Mutations at the interface between an antibody Fv and a Vibrio YqcC-like protein

The starting design was an antibody Fv modelled against a largely helical, acidic surface of a YqcC-like domain-containing protein from Vibrio. All structures and binding outcomes described here were computed, and none was measured.

Target sequence: MANNQQMKVFLEQLTGQMRVLQLWQSTRPDKHLLESNQPFAVDTLQPHEWLQWIFIPKMADLIEREMPLPTGFCLTPYFEESWKSNHEYHELIDLIRAIDEECA

Starting design: VH: EVQLVQSGAEVKKPGESLKISCKGSGYDFTKRYIGWVRQMPGKGLEWMGIIFPGGSFTRYSPSFQGQVTISADKSITTAYLQWSSLKASDTAMYYCARVIGYSGGLGLGLWGQGTLVTVSS VL: DIVMTQTPLSSPVTLGQPASISCRSSQSLLSVVGRNRLSWLQQRPGQPPRLLIYEASKRFSGVPDRFSGSGAGTDFTLKISRVEAEDVGVYYCMQGYQDPSTFGGGTKVEIK

Heavy- and light-chain residues carry the prefixes H: and L:, and unprefixed residues belong to the target. Numbering runs sequentially along each chain and follows no antibody scheme.

H:Y33, H:F52 and H:F57 gathered around P77, while H:Y33 and H:R59 met E80. CDR-H3 reached C74, R97, E101 and A104. In the light chain, L:V32 and L:V33 lay against a patch including F10, L95 and A98, L:R35 and L:R37 formed salt bridges with E101, and L:Y97 hydrogen-bonded to H90.

(1) H:Y102R replaced a CDR-H3 tyrosine that rested against C74 and A104. Predicted binding held, and the starting design was retained. The arginine touched G72 and C74, and L:S31 settled against D94. Exchanging the ring for a positive charge apparently traded one contact for another of similar value.

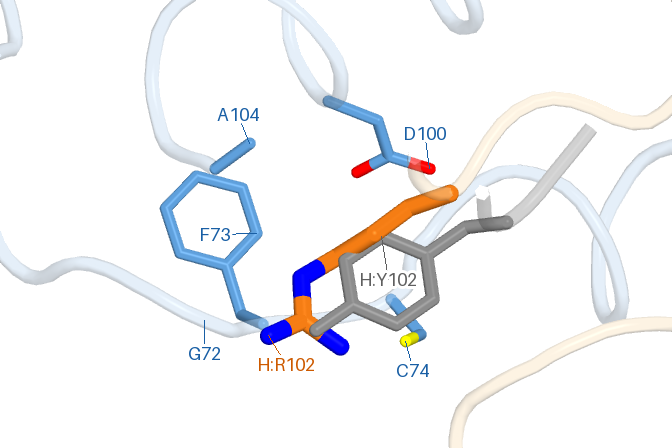
H:Y102R is shown with the old side chain in gray, the new one in orange, and target residues G72, F73, C74, D100 and A104 in blue. Only one of the repeated predictions is pictured each time, with dashes for its possible hydrogen bonds; the text follows the consensus of the predictions, so the two can differ.

(2) H:F57R put arginine in place of the CDR-H2 phenylalanine lying against P77 and E81. With this mutation, predicted binding came out far weaker than for the starting design. The variant could not be placed reliably on the target. Aromatic rings stack well on proline, and a possible attraction to E81 probably could not replace that fit.

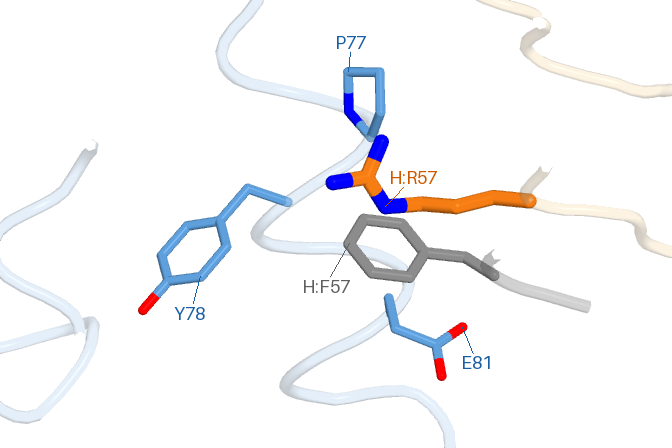
H:F57R is shown with target residues P77, Y78 and E81.

(3) H:Y102W enlarged the CDR-H3 ring that contacted C74 and A104. Modelled binding by this variant resembled that of the starting design, which was kept. Tryptophan preserved those contacts and also reached G72 and D100, suggesting that covering more surface here was not enough to help.

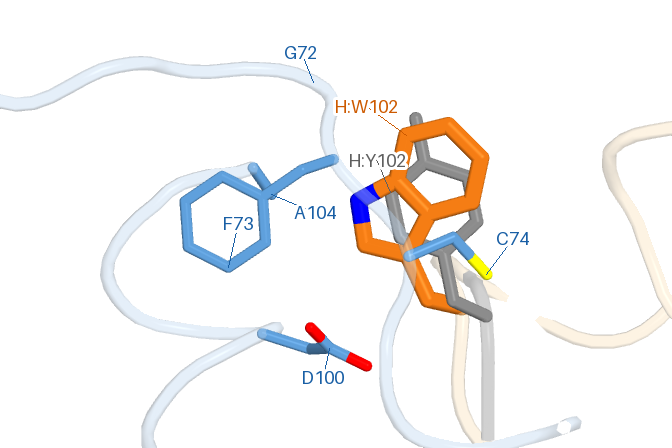
H:Y102W is shown with target residues G72, F73, C74, D100 and A104.

(4) L:F60D introduced an acid at a CDR-L2 position with no persistent target contact. The computed verdict was neutral, and the mutation was not retained. The aspartate also stayed clear of the target, which probably explains why so large a chemical change mattered so little.

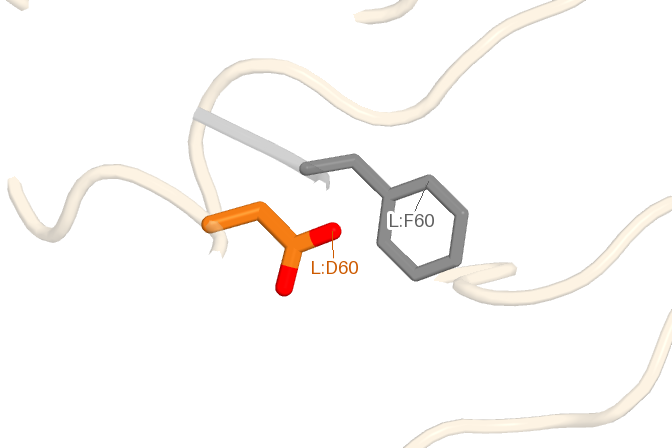
L:F60D is shown, with no target residue close enough to draw.

(5) H:R59Y exchanged the CDR-H2 arginine lying against E80 for tyrosine. Predicted binding worsened sharply relative to the starting design, and no dependable bound arrangement emerged. A long, positive side chain likely suited the neighbouring glutamate in a way that a neutral ring could not.

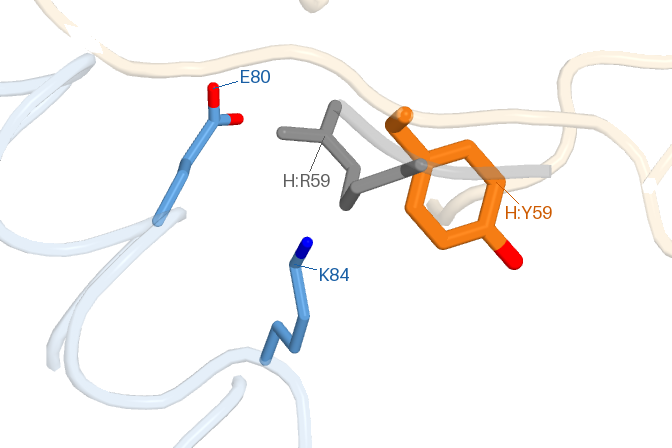
H:R59Y is shown with target residues E80 and K84.

(6) L:S31Y placed a large ring at a CDR-L1 serine that only grazed D94. With this mutation, modelled binding came out far weaker than for the starting design. The position of the Fv became uncertain. One plausible cause was a lack of room for tyrosine between the loop and the target helix.

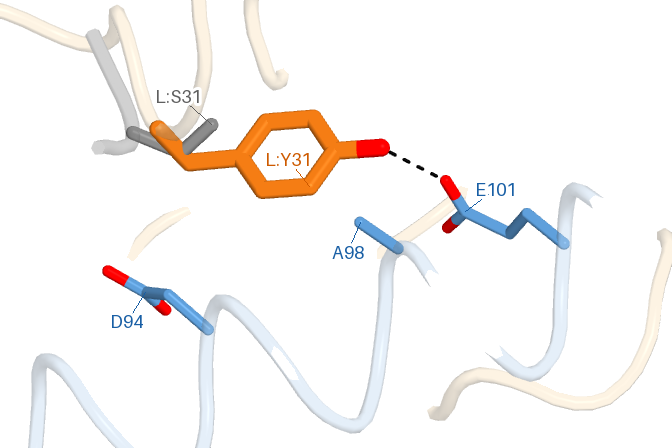
L:S31Y is shown with target residues D94, A98 and E101.

(7) L:V33L lengthened the CDR-L1 valine nestled against F10 and A98. Predicted binding by this variant trailed far behind that of the starting design, and its contacts could not be assigned with confidence. Because leucine is also hydrophobic, the loss suggested a site selective for size and shape.

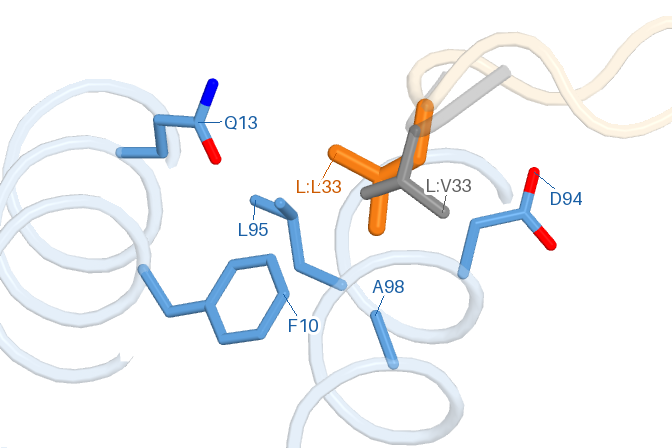
L:V33L is shown with target residues F10, Q13, D94, L95 and A98.

(8) H:L106Q substituted glutamine for the CDR-H3 leucine touching E101. The computed verdict was favorable, and this variant replaced the starting design as the best design so far. Glutamine kept the contact with E101. A polar amide was probably a better neighbour for the carboxylate than a hydrocarbon, although no new hydrogen bond appeared.

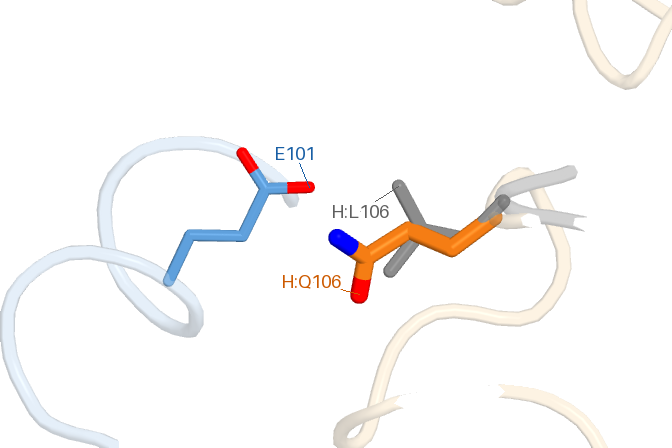
H:L106Q is shown with target residue E101.

(9) H:T58I, made on the design carrying H:L106Q, altered a CDR-H2 threonine in marginal contact with E81 and K84. Predicted binding fell steeply, leaving no well-defined complex. Such faint contacts did not explain the loss. The mutation may have disturbed the loop that positions the flanking H:F57 and H:R59.

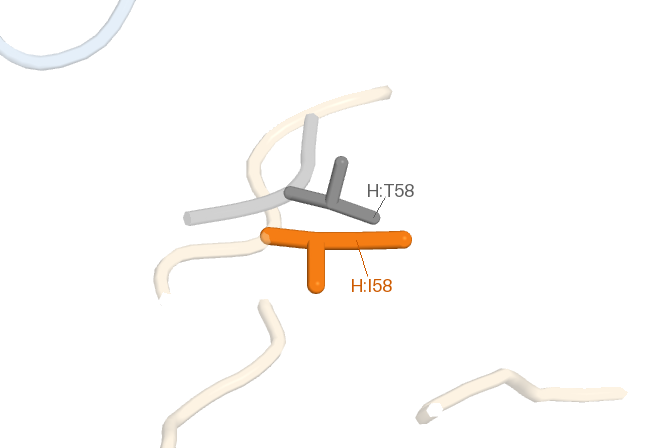
H:T58I is shown, with no target residue near enough to draw.

(10) L:S31T added a methyl group to the CDR-L1 serine that skimmed D94. With it, modelled binding came out about equal to the best design so far, and serine was kept. Threonine pressed against D94, H:S103 gained a hydrogen bond to R97, and L:V33 reached L95. However, L:V32 lost its packing and backbone hydrogen bond with D94, so gains and losses may have cancelled.

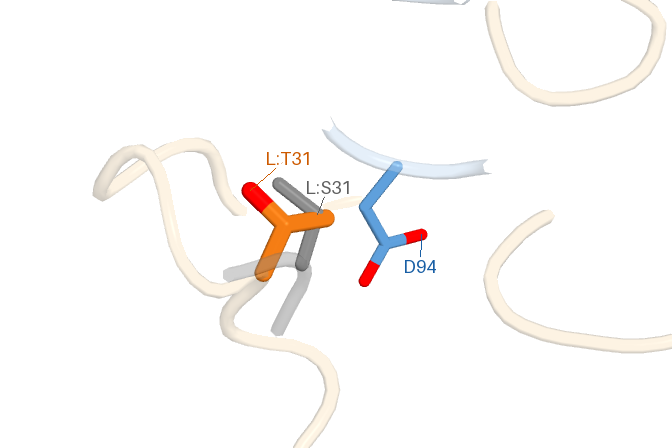
L:S31T is shown with target residue D94.

(11) H:R59E reversed the charge of the CDR-H2 arginine, which in this background both lay against E80 and formed a salt bridge with it. Predicted binding fell far short of the best design so far, with no reliable placement of the Fv. Repulsion from E80 was a likely contributor. Together with H:R59Y, this pointed to a need for positive charge here.

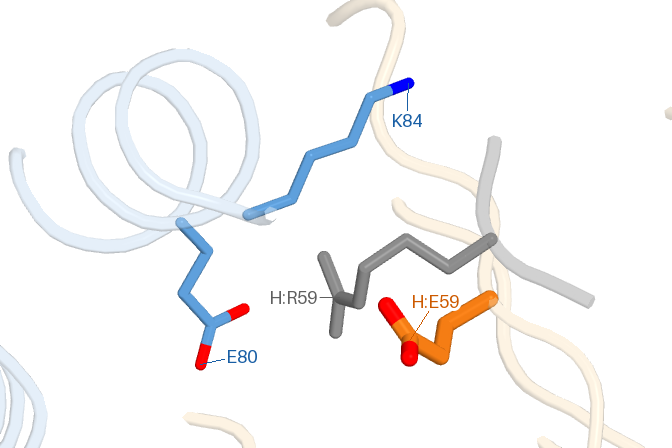
H:R59E is shown with target residues E80 and K84.

(12) H:G105A added a methyl group to a CDR-H3 glycine at the fringe of R97. The modelled verdict against the best design so far was favorable, and the mutation was carried forward with H:L106Q. Alanine still only brushed R97, but H:Y102 gained contact with D100, and L:R37 no longer sat close to the like-charged R97. The benefit may therefore have been indirect, with alanine stiffening or shifting the loop.

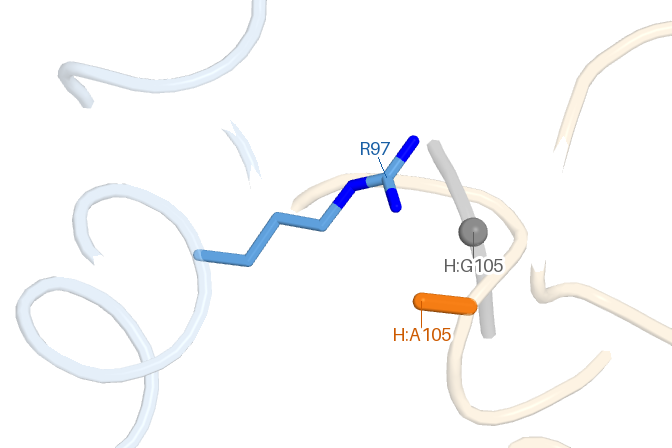
H:G105A is shown with target residue R97.

(13) H:Y102K put lysine in place of the CDR-H3 tyrosine, which now contacted C74, D100 and A104. Predicted binding improved, making H:L106Q + H:G105A + H:Y102K the best design so far. Lysine stayed against C74 and D100, L:R35 gained contact with A98, and H:R59 lost its close packing with E80. A flexible amine may suit the acidic D100, although no salt bridge formed there. Charge alone was an incomplete explanation, since arginine had made little difference in the starting design. Either the slimmer shape of lysine or the intervening CDR-H3 mutations could have mattered.

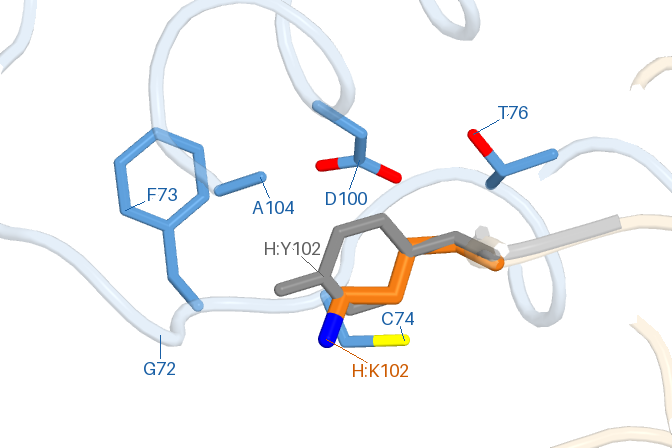
H:Y102K is shown with target residues G72, F73, C74, T76, D100 and A104.

(14) L:S31N introduced an amide at the CDR-L1 serine, which by now rested against D94. With it, computed binding came out level with the best design so far, and the mutation was dropped. Asparagine maintained the contact, while L:V32 lost its backbone hydrogen bond to D94. The position appeared to accept modest polar side chains, though not the bulk of tyrosine.

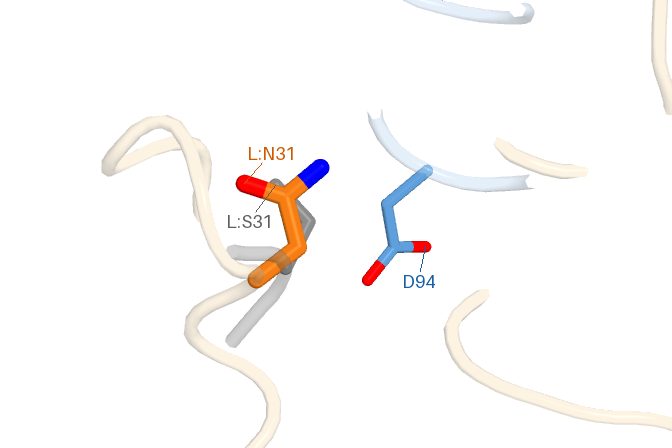
L:S31N is shown with target residue D94.

(15) L:F60A removed the ring of the CDR-L2 phenylalanine, which still made no lasting contact with the target. Predicted binding by this variant resembled that of the best design so far, which stayed unchanged. Like aspartate earlier, alanine formed no stable contact, consistent with a position outside the interface.

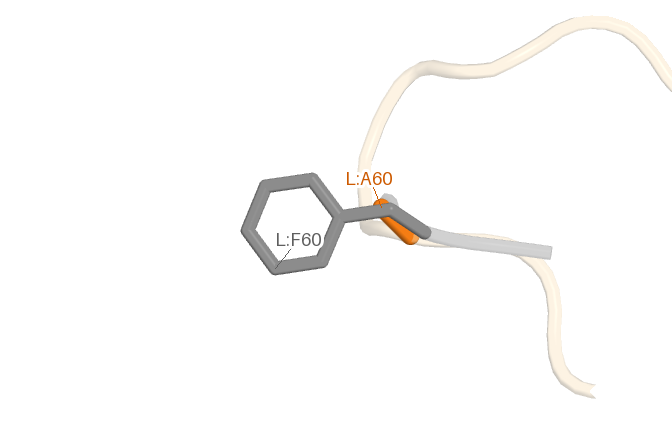
L:F60A is shown, with no target residue close enough to include.

(16) L:V32E placed an acid at the CDR-L1 valine that lay against E91, D94 and L95 and made a backbone hydrogen bond to D94. The computed verdict was unfavorable, and the best design so far was retained. Glutamate kept the hydrogen bond and the contacts with E91 and D94 but lost L95, which L:V33 now touched. Crowding a negative charge against those acids probably accounted for the decline.

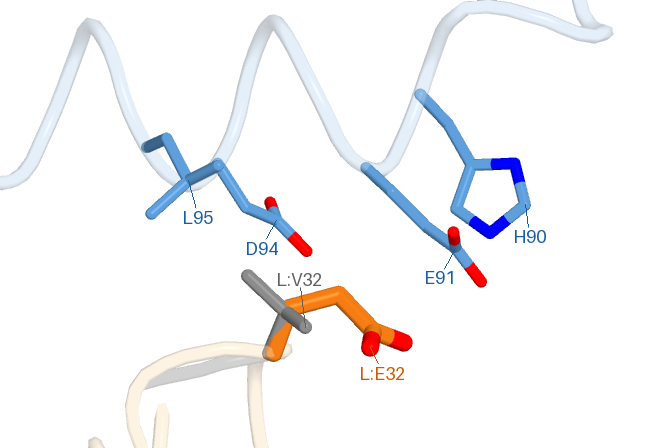
L:V32E is shown with target residues H90, E91, D94 and L95.

The best design overall carried H:Y102K + H:G105A + H:L106Q, all in CDR-H3. It was predicted to bind far better than the starting design, and its interface was modelled with moderate confidence.

Final design: VH: EVQLVQSGAEVKKPGESLKISCKGSGYDFTKRYIGWVRQMPGKGLEWMGIIFPGGSFTRYSPSFQGQVTISADKSITTAYLQWSSLKASDTAMYYCARVIGKSGAQGLGLWGQGTLVTVSS VL: DIVMTQTPLSSPVTLGQPASISCRSSQSLLSVVGRNRLSWLQQRPGQPPRLLIYEASKRFSGVPDRFSGSGAGTDFTLKISRVEAEDVGVYYCMQGYQDPSTFGGGTKVEIK

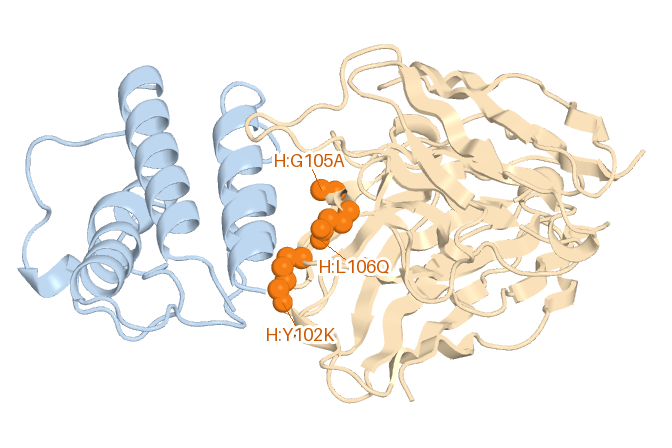
The whole final complex is shown with the target in pale blue, the binder in pale orange, and side chains that differ from the start as orange spheres.

Against this target, the predictions favored aromatic rings around P77, supplied by H:Y33, H:F52 and H:F57, and arginines facing the acids, with H:R59 at E80 and L:R35 and L:R37 at E101. Of these, only H:F57 and H:R59 were varied, so the importance of the others was inferred from contacts. In CDR-L1, the predictions favored compact valines at L:32 and L:33 against F10, L95 and A98, with a small polar residue at L:31. The preferred CDR-H3 had lysine at H:102 near D100, alanine at H:105 against R97, and glutamine at H:106 beside E101. The changes to avoid, by these predictions, were a bulky ring at L:31, a longer side chain at L:33, an acid at L:32, and loss of the phenylalanine, threonine or arginine at H:57 to H:59.